# Redesigning a Minibinder for Cytidine Deaminase, Change by Change

The target is cytidine deaminase.

Target sequence: MDKRELMIVAEKAKEMAYAPYSNFKVGAALLAKDGVVFTGCNVENASYGATCCAERVAIFKAVSDGYKDFEAIAISGGKKFTYPCGICRQVLVEFNPDMRVIIGESNGELKEYKASELLPEFFGPKELK

Starting minibinder, the first baseline: GEDLVYSAKKDGQRYLVFVDVDEDGNEYPYEYYNLSKDKEVDESEVDDIDFSENSKKYRLVKV

Computed backbone of the complex, before any changes:
């Protein structure tokens, strides 16, 4: 599944978002190594620290189903490129520093990064014993 | 449940076909997207595609 196809899946996932506080819906489509795609959408909370971003929803569903090898994630937000927050960047690099992170804009333009490019010198599993 | 997504080609255009799968494994397409036109289309644009030869299949896990 290429980056444009994965973005379409992410755009569809956005519609299920629970975003009553910001009115900013985000969708995510996570491509696992075995050709399985997991979707996520943001789930806001009145206590903002309890909010879960679309990326984390998709990854946590996948891990709960026994999938840990991720190739790419597409993130669909508003009119402009929607970048993952610092917490979500840390979650992405935990599973694959080389994961392709695909960000879209409403004009159809796509950008692609490695997860490690979004979080240089990241704290990873090898830092723990 | 799990759905399927087919990435398919026809006449130089690319499509995504979203498919519901029942308990018996029967496939029920429910949405068709033309990537070349960047819009949802109806079944008539893809009903003659041989998906066994002209597509890739992905499992879609929605909740």
């Amino acid at each position: 599944m290429d980056k444009r196809e994965l973005m379409i899946v992410a755009e569809k996932a956005k519609e299920m978002a629970y975003a009553p506080y910001s009115n900013f819906k985000v969708g995510a489509a996570l491509l696992a190594k075995d050709g399985v795609v997991f979707t996520g959408c943001n789930v806001e909370n009145a206590s903002y620290g309890a909010t879960c971003c679309a990326e984390r929803v998709a990854i946590f569903k996948a891990v709960s189903d026994g999938y840990k090898d991720f190739e790419a994630i597409a993130i669909s937000g508003g009119k402009k490129f929607t970048y993952p927050c610092g917490i979500c960047r840390q979650v992405l690099v935990e599973f694959n520093p080389d994961m392709r992170v695909i960000i879209g804009e409403s004009n159809g333009e796509l950008k692609e990064y490695k997860a490690s490019e979004l979080l240089p010198e990241f704290f990873g599993p090898k830092e723990l014993k | 449940g799990e759905d399927l997504v087919y990435s398919a080609k026809k006449d130089g255009q690319r499509y995504l076909v979203f498919v519901d799968v029942d308990e018996d494994g029967n496939e029920y397409p429910y949405e068709y997207y033309n990537l070349s036109k960047d819009k949802e289309v109806d079944e008539s644009e893809v009903d003659d595609i041989d998906f066994s030869e002209n597509s890739k299949k992905y499992r879609l896990v929605k909740v």

Nothing here was tested at the bench: the structures, and every effect on binding, are a model's predictions.

## L35W, Y58M and V63F

The first mutant makes three changes to the binder: L35W, Y58M and V63F. It is predicted to bind far more weakly than the baseline, so the starting design stays. In that design, L35 sits in a loop against the target's R4 and E5. Y58, on strand 5, packs on M1 and G35 of the target, and its side chain hydrogen-bonds to the backbone of M1. V63, near the end of the chain, makes only marginal contact with the target's K61. The model can't place any of the three new side chains with confidence. Methionine has no hydroxyl to replace tyrosine's, which may contribute, but the changes can't be separated.

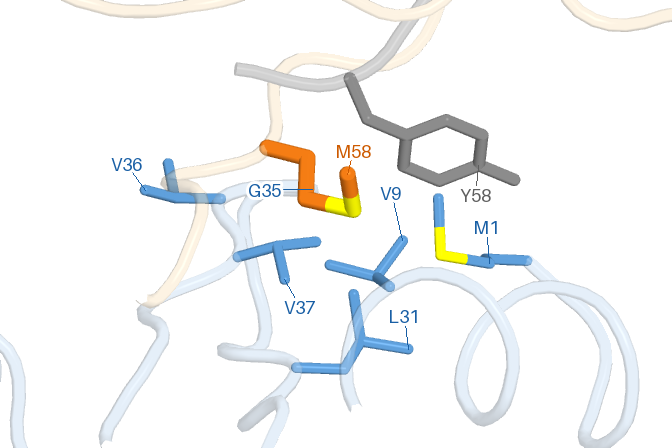
Y58M laid onto the earlier design's pose, with the old side chain in gray, the new one in orange and target residues including M1, G35 and V37 in blue. Here and below, any dashes link polar atoms that lie close in one sampled model; a bond that most other predictions lack is treated as absent in the text.

## E31D

This mutant shortens one acidic side chain on strand 3 of the binder. It scores about level with the baseline, which is kept. E31 packs on the target's K12 and forms a salt bridge with it, and D31 does both as well. The likely reason for the small effect is that the negative charge facing K12 is preserved. At the binder's far end, V63 gains a backbone hydrogen bond to the target's T39 and packs on G40, but these extras bring no clear predicted gain.

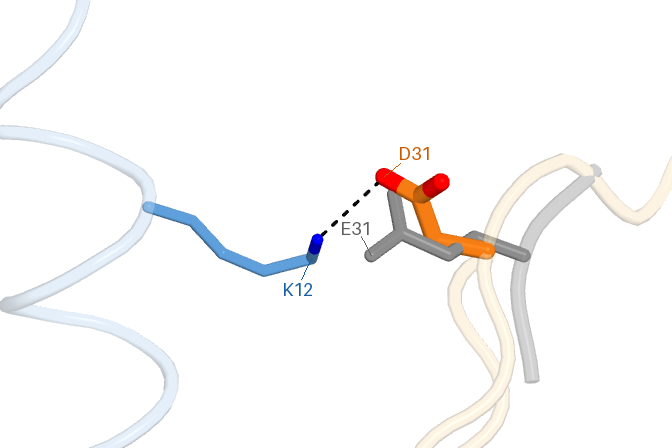
E31D beside K12 of the target.

## S7Y

Here a small polar residue on strand 1 of the binder becomes a large aromatic one. The change is expected to hurt binding badly, and the baseline stays. S7 hydrogen-bonds to the target's E5. With tyrosine there, the model no longer finds a pose it trusts. Tyrosine also carries a hydroxyl, so the likelier problem is size: the bulky ring probably doesn't fit where serine did.

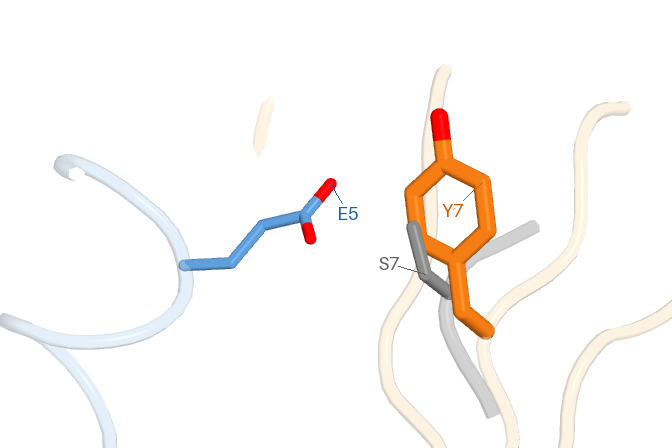
S7Y near E5 of the target.

## R14K, L16F and F18M

All three changes fall on strand 2 of the binder. Together they are predicted to diminish binding, and the baseline is unchanged. K14 keeps the salt bridge that R14 makes with the target's D2. F16 reaches further than L16, touching M1 and V9 as well as E5 and I8. M18, however, keeps only K12, where F18 packs on both V9 and K12. Elsewhere, the binder's L60 picks up V9 and V63 gains a backbone hydrogen bond to T39, while L35 loses R4. The weaker contact at position 18 may outweigh the gains, though the mutant can't show which change is responsible.

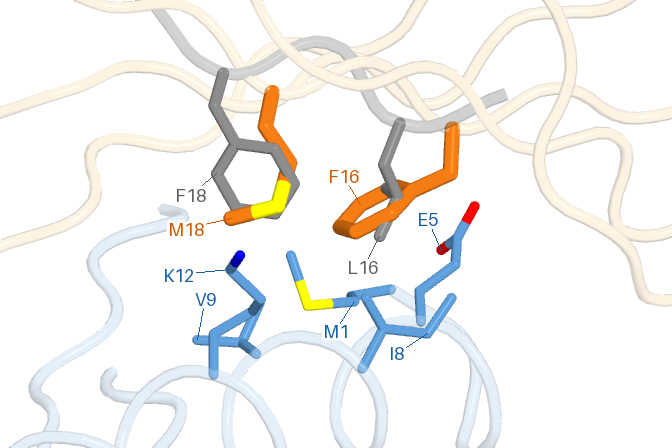
L16F and F18M among M1, E5, I8, V9 and K12 of the target.

## V5I and D47E

This mutant pairs a slightly larger hydrophobic residue on strand 1 with a longer acid in a loop. It is predicted to bind more tightly than the baseline and takes its place. I5 packs on the target's M1, just as V5 did, and position 47 has no steady contact with the target before or after. The binder's F18 now packs on I8 too, while V61 loses its backbone hydrogen bonding with T39. Isoleucine's extra bulk may help fill the space near M1, but D47E was not tried separately, so the credit stays shared.

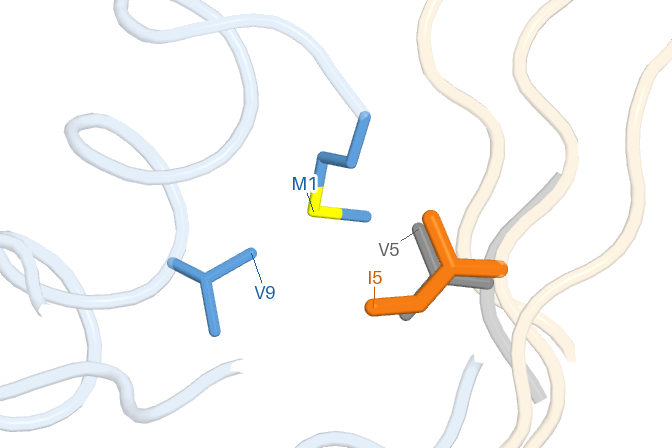
V5I near M1 and V9 of the target.

## R14F, L16I and R59M

Two changes on strand 2 are joined by one on strand 5. The mutant is predicted to bind far more weakly, and the baseline holds. In the current baseline, R14 forms salt bridges with both D2 and E5 of the target; F14 has no steady contact at all. I16 keeps E5 but loses I8. M59 retains what R59 had, namely backbone hydrogen bonds with G35 and V37 and packing on V36. The binder's E31 also stops packing on K12, and D38 loses its salt bridge with R4. An uncharged ring can't replace arginine's salt bridges, which probably accounts for part of the drop.

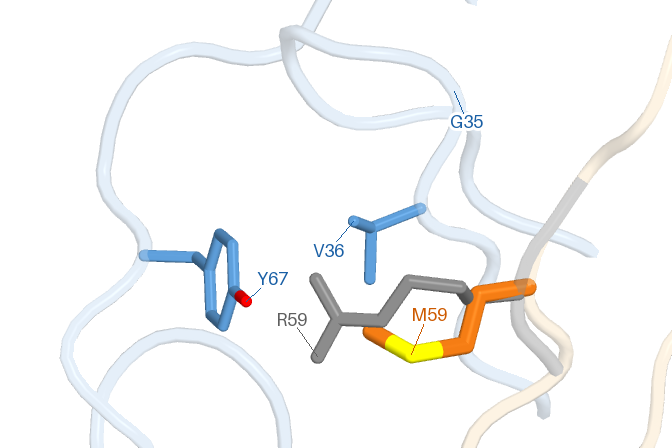
R59M near G35, V36 and Y67 of the target.

## S55A

This change removes a hydroxyl from strand 5 of the binder, at a position with no steady contact with the target. Predicted binding is essentially unchanged, and the baseline is kept. Alanine makes no contact either, which fits the flat result.

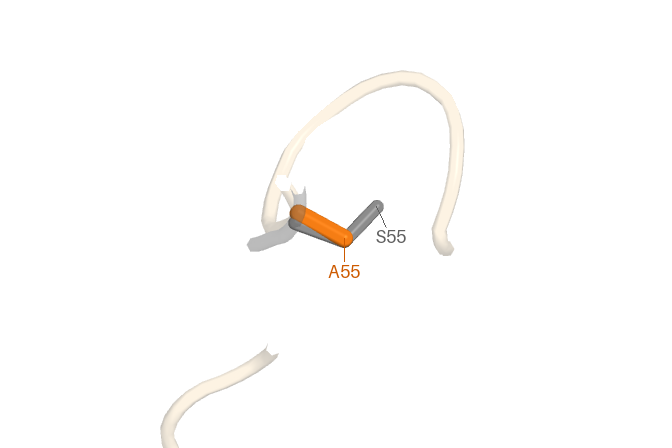
S55A, with no target residue close enough to be drawn.

## F18E

A single change on strand 2 swaps an aromatic side chain for an acidic one. It is predicted to weaken binding greatly, so the baseline stays. F18 packs on I8, V9 and K12 of the target. E18 keeps only a faint contact with K12, even though the two carry opposite charges. The simplest inference is that the hydrophobic contact with I8 and V9 matters here, and a charged side chain can't supply it.

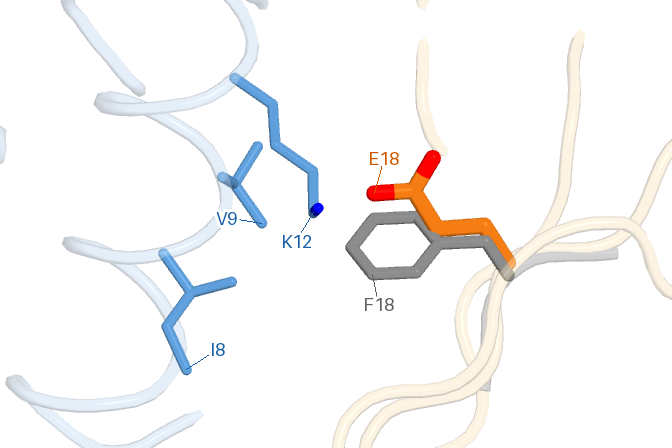
F18E beside I8, V9 and K12 of the target.

## S7T, F18M and Y58F

These changes touch strands 1, 2 and 5 of the binder. The mutant scores below the baseline and is set aside. T7 packs on the target's E5 but loses the hydrogen bond S7 made. M18 keeps V9 and gives up I8 and K12. F58 still packs on M1 and G35, but without a hydroxyl it can't make the side-chain hydrogen bond to M1's backbone. L16, itself unchanged, no longer packs on I8. Lost polar and hydrophobic contacts both fit the decline, and nothing here ranks them.

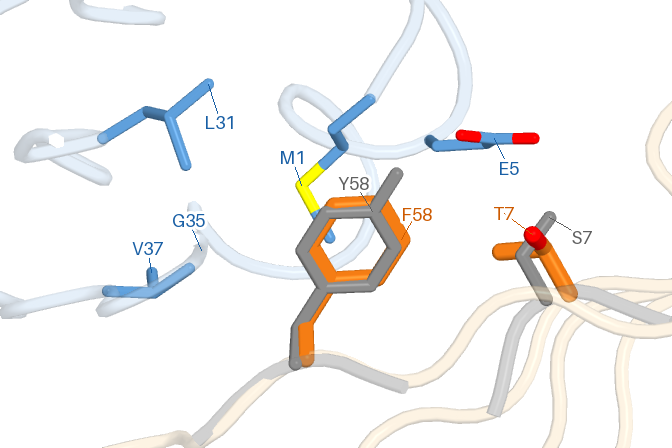
S7T and Y58F near M1, E5, G35 and V37 of the target.

## E31S and L60I

One change removes a charge from strand 3 and the other reshapes a hydrophobic residue on strand 5. Together they are expected to hurt binding, and the baseline remains. S31 trades the salt bridge and packing on the target's K12 for a hydrogen bond. I60 only grazes V37 and T39, where L60 packed on V37. There are gains: I5 packs on V9, and the binder's E40 forms a salt bridge with K12. But D38 loses its salt bridge with R4, and R59 its packing on V36. Losing the acid at position 31 may matter, but L60I is an equally open suspect.

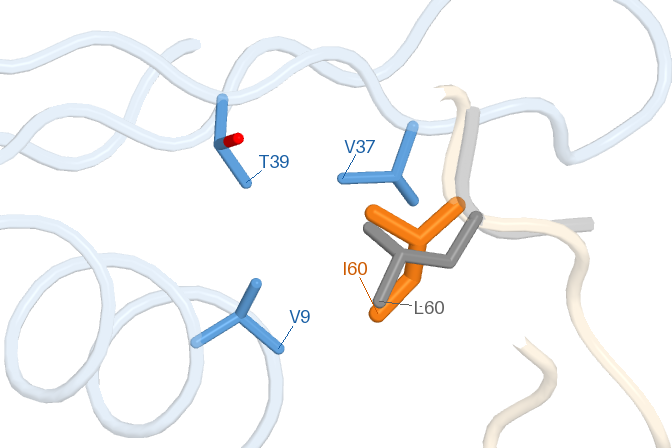
L60I near V9, V37 and T39 of the target.

## I5S and Y33F

This mutant puts a small polar residue on strand 1 and strips a hydroxyl from strand 3. It is predicted to bind far more weakly, and the baseline stands. I5 packs on the target's M1 and Y33 on I8, but neither replacement is placed with confidence. Serine is too small and polar to replace isoleucine's hydrophobic contact, a plausible cause, although Y33F may share the blame.

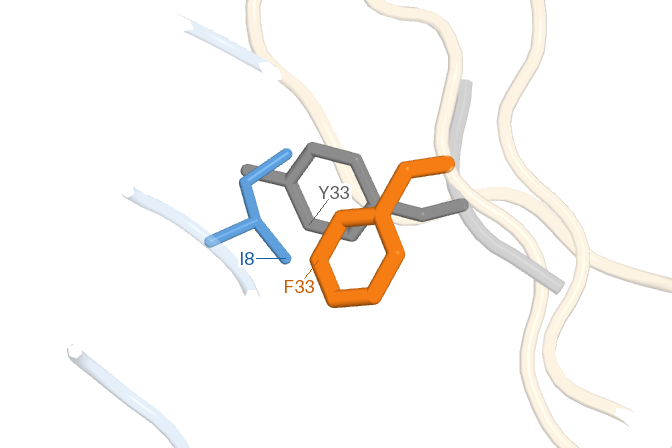
Y33F near I8 of the target.

## L16Y, E31S and L35E

Here the binder changes on strand 2, on strand 3 and in the loop that follows. Predicted binding falls steeply, and the baseline is retained. L16 and L35 both pack on the target's E5 and I8, while E31 pairs with K12. None of the three new residues has a trustworthy pose. Placing a glutamate at 35, near the target's own E5, could add repulsion between like charges, but the combination hides each change's share.

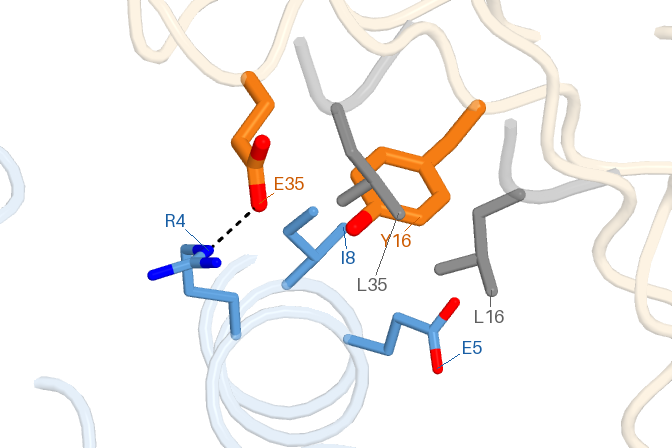
L16Y and L35E near R4, E5 and I8 of the target.

## K10L and E31D

K10L, on strand 1, is a change away from the target, while E31D returns at the K12 contact. The pair scores about the same as the baseline, which is kept. Position 10 has no steady contact with either residue. D31 keeps the salt bridge with the target's K12 but not the packing. Keeping the charge pair may explain why so little changes.

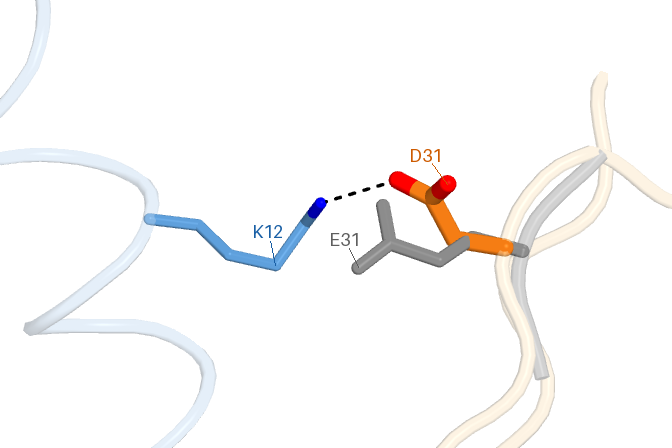
E31D beside K12 of the target.

## K62T

This change replaces a positively charged residue near the end of strand 5 with a small polar one. It is predicted to boost binding, and the mutant becomes the new baseline. Neither K62 nor T62 has steady contact with the target, and no other contact shifts. The contacts therefore don't explain the gain.

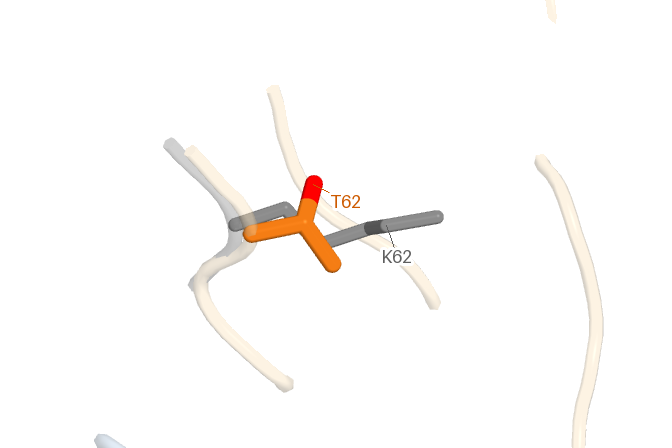
K62T, with no target residue close enough to be drawn.

## Y33F and L35D

The hydroxyl at position 33 goes again, this time with an acid in the neighboring loop. This mutant is predicted to bind far more weakly, leaving the baseline in place. Y33 packs on the target's I8, and L35 on E5 and I8; neither new side chain is confidently placed. Aspartate can't offer leucine's hydrophobic surface, and it brings a negative charge close to E5. That is a reasonable suspicion, not an isolated cause.

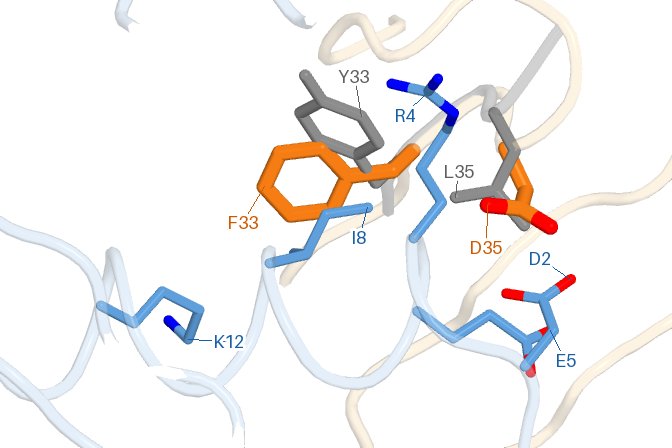
Y33F and L35D near D2, R4, E5, I8 and K12 of the target.

## D3H

This single change sits near the start of the binder, on strand 1. It is predicted to diminish binding, and the baseline stays. Position 3 has no steady contact with the target in either form. The one recorded difference is at F18, which stops packing on I8. How a change at position 3 would cause that isn't clear from the contacts.

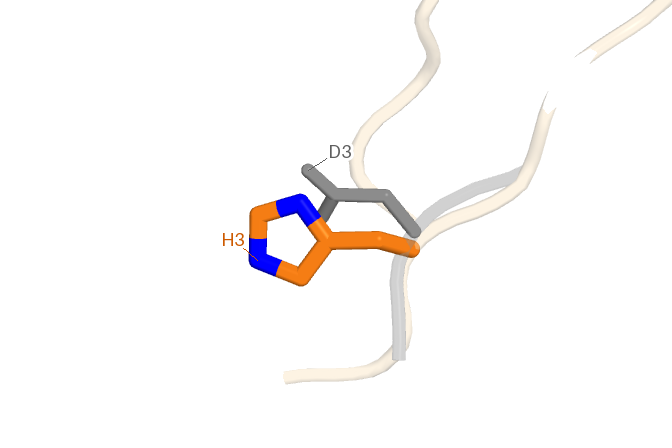
D3H, with no target residue close enough to be drawn.

## S7N and L35Y

One change enlarges a polar residue on strand 1, and the other puts an aromatic ring in the loop at 35. The mutant is expected to bind far more weakly, so the baseline is not replaced. S7's hydrogen bond to the target's E5 and L35's packing on E5 and I8 both give way to poses the model doesn't trust. Both new side chains are larger than the old ones, so crowding is a fair guess.

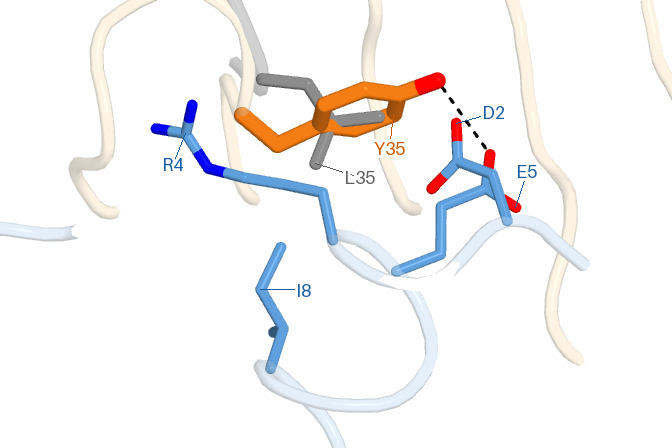
L35Y near D2, R4, E5 and I8 of the target.

## D20E

This change lengthens an acid on strand 2 of the binder. Predicted binding barely moves, and the baseline is kept. Neither D20 nor E20 has steady contact with the target, and the charge is the same, so a flat result is unsurprising.

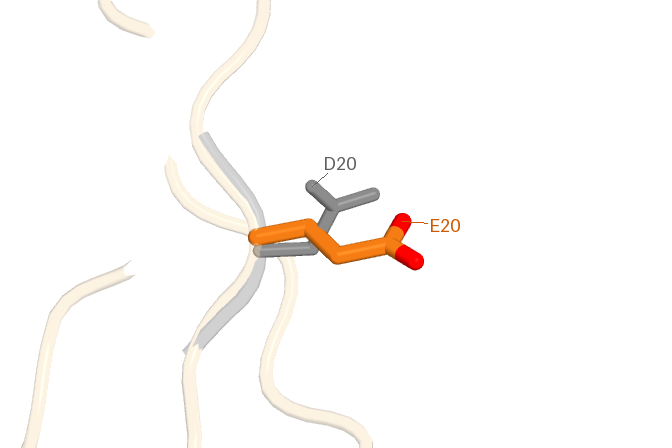
D20E, with no target residue close enough to be drawn.

## E31D, Y32I and D48G

This mutant combines the familiar acid swap on strand 3 with a change at its neighbor and another in a loop. It scores above the baseline and replaces it. D31 again packs on the target's K12 and keeps the salt bridge. Positions 32 and 48 have no steady contact before or after. Since E31D made little difference alone, the gain may lie with Y32I, D48G or the combination, but the contacts don't say which.

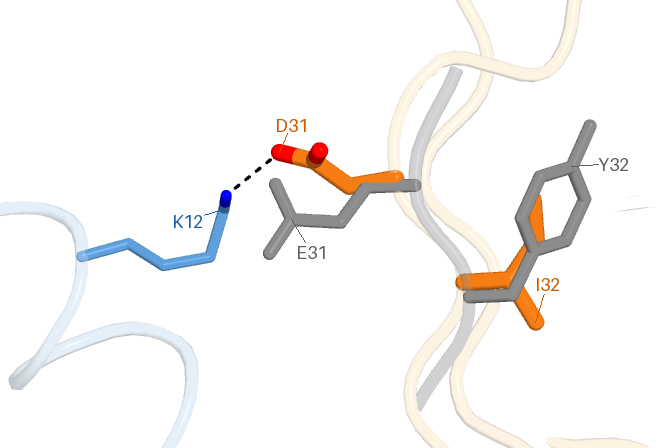
E31D and Y32I near K12 of the target.

## The final design

This last mutant is the best overall, and is predicted to bind far more tightly than the starting design. It carries V5I, E31D, Y32I, D47E, D48G and K62T.

Final design: GEDLIYSAKKDGQRYLVFVDVDEDGNEYPYDIYNLSKDKEVDESEVEGIDFSENSKKYRLVTV

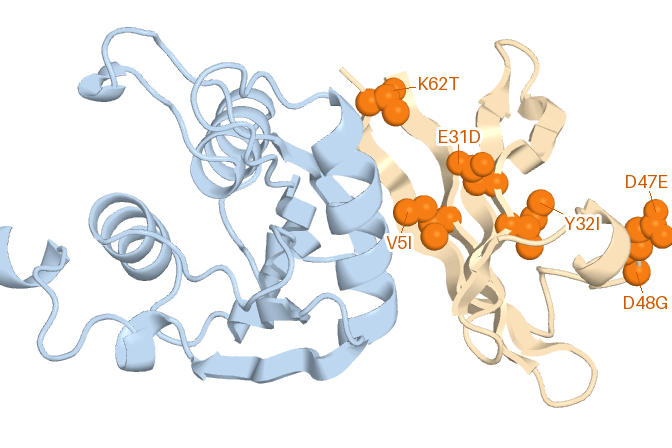
The whole final complex, with the target in pale blue, the binder in pale orange and the side chains that differ from the start as orange spheres.

## What this target wants from a binder

The predictions favor a hydrophobic core on the binder that meets the target's M1, I8, V9 and V37. F18 has the clearest case: glutamate alone is predicted to be very costly there, and methionine appears only in weaker mutants. Leucine is the safest choice at 16, 35 and 60, since every replacement tried there belongs to a losing mutant, though always alongside other changes. Position 5 also seems to want a hydrophobic side chain, with isoleucine in a winning pair and serine in a losing one.

Around that core, the predictions favor matched charges and small, well-placed polar groups. An acid at 31 suits the target's K12, and aspartate serves about as well as glutamate. Arginine at 14 can pair with D2 and E5. Serine at 7 suits E5, and tyrosine alone is predicted to be far worse there. Tyrosine looks worth keeping at 33 and 58, though its replacements were never tested alone.

The things to avoid are a charge in place of F18, bulk at position 7 and, more tentatively, acids or aromatic rings at 35. Positions without target contact still deserve attention: K62T is predicted to help and D3H to hurt, while S55A and D20E hardly matter.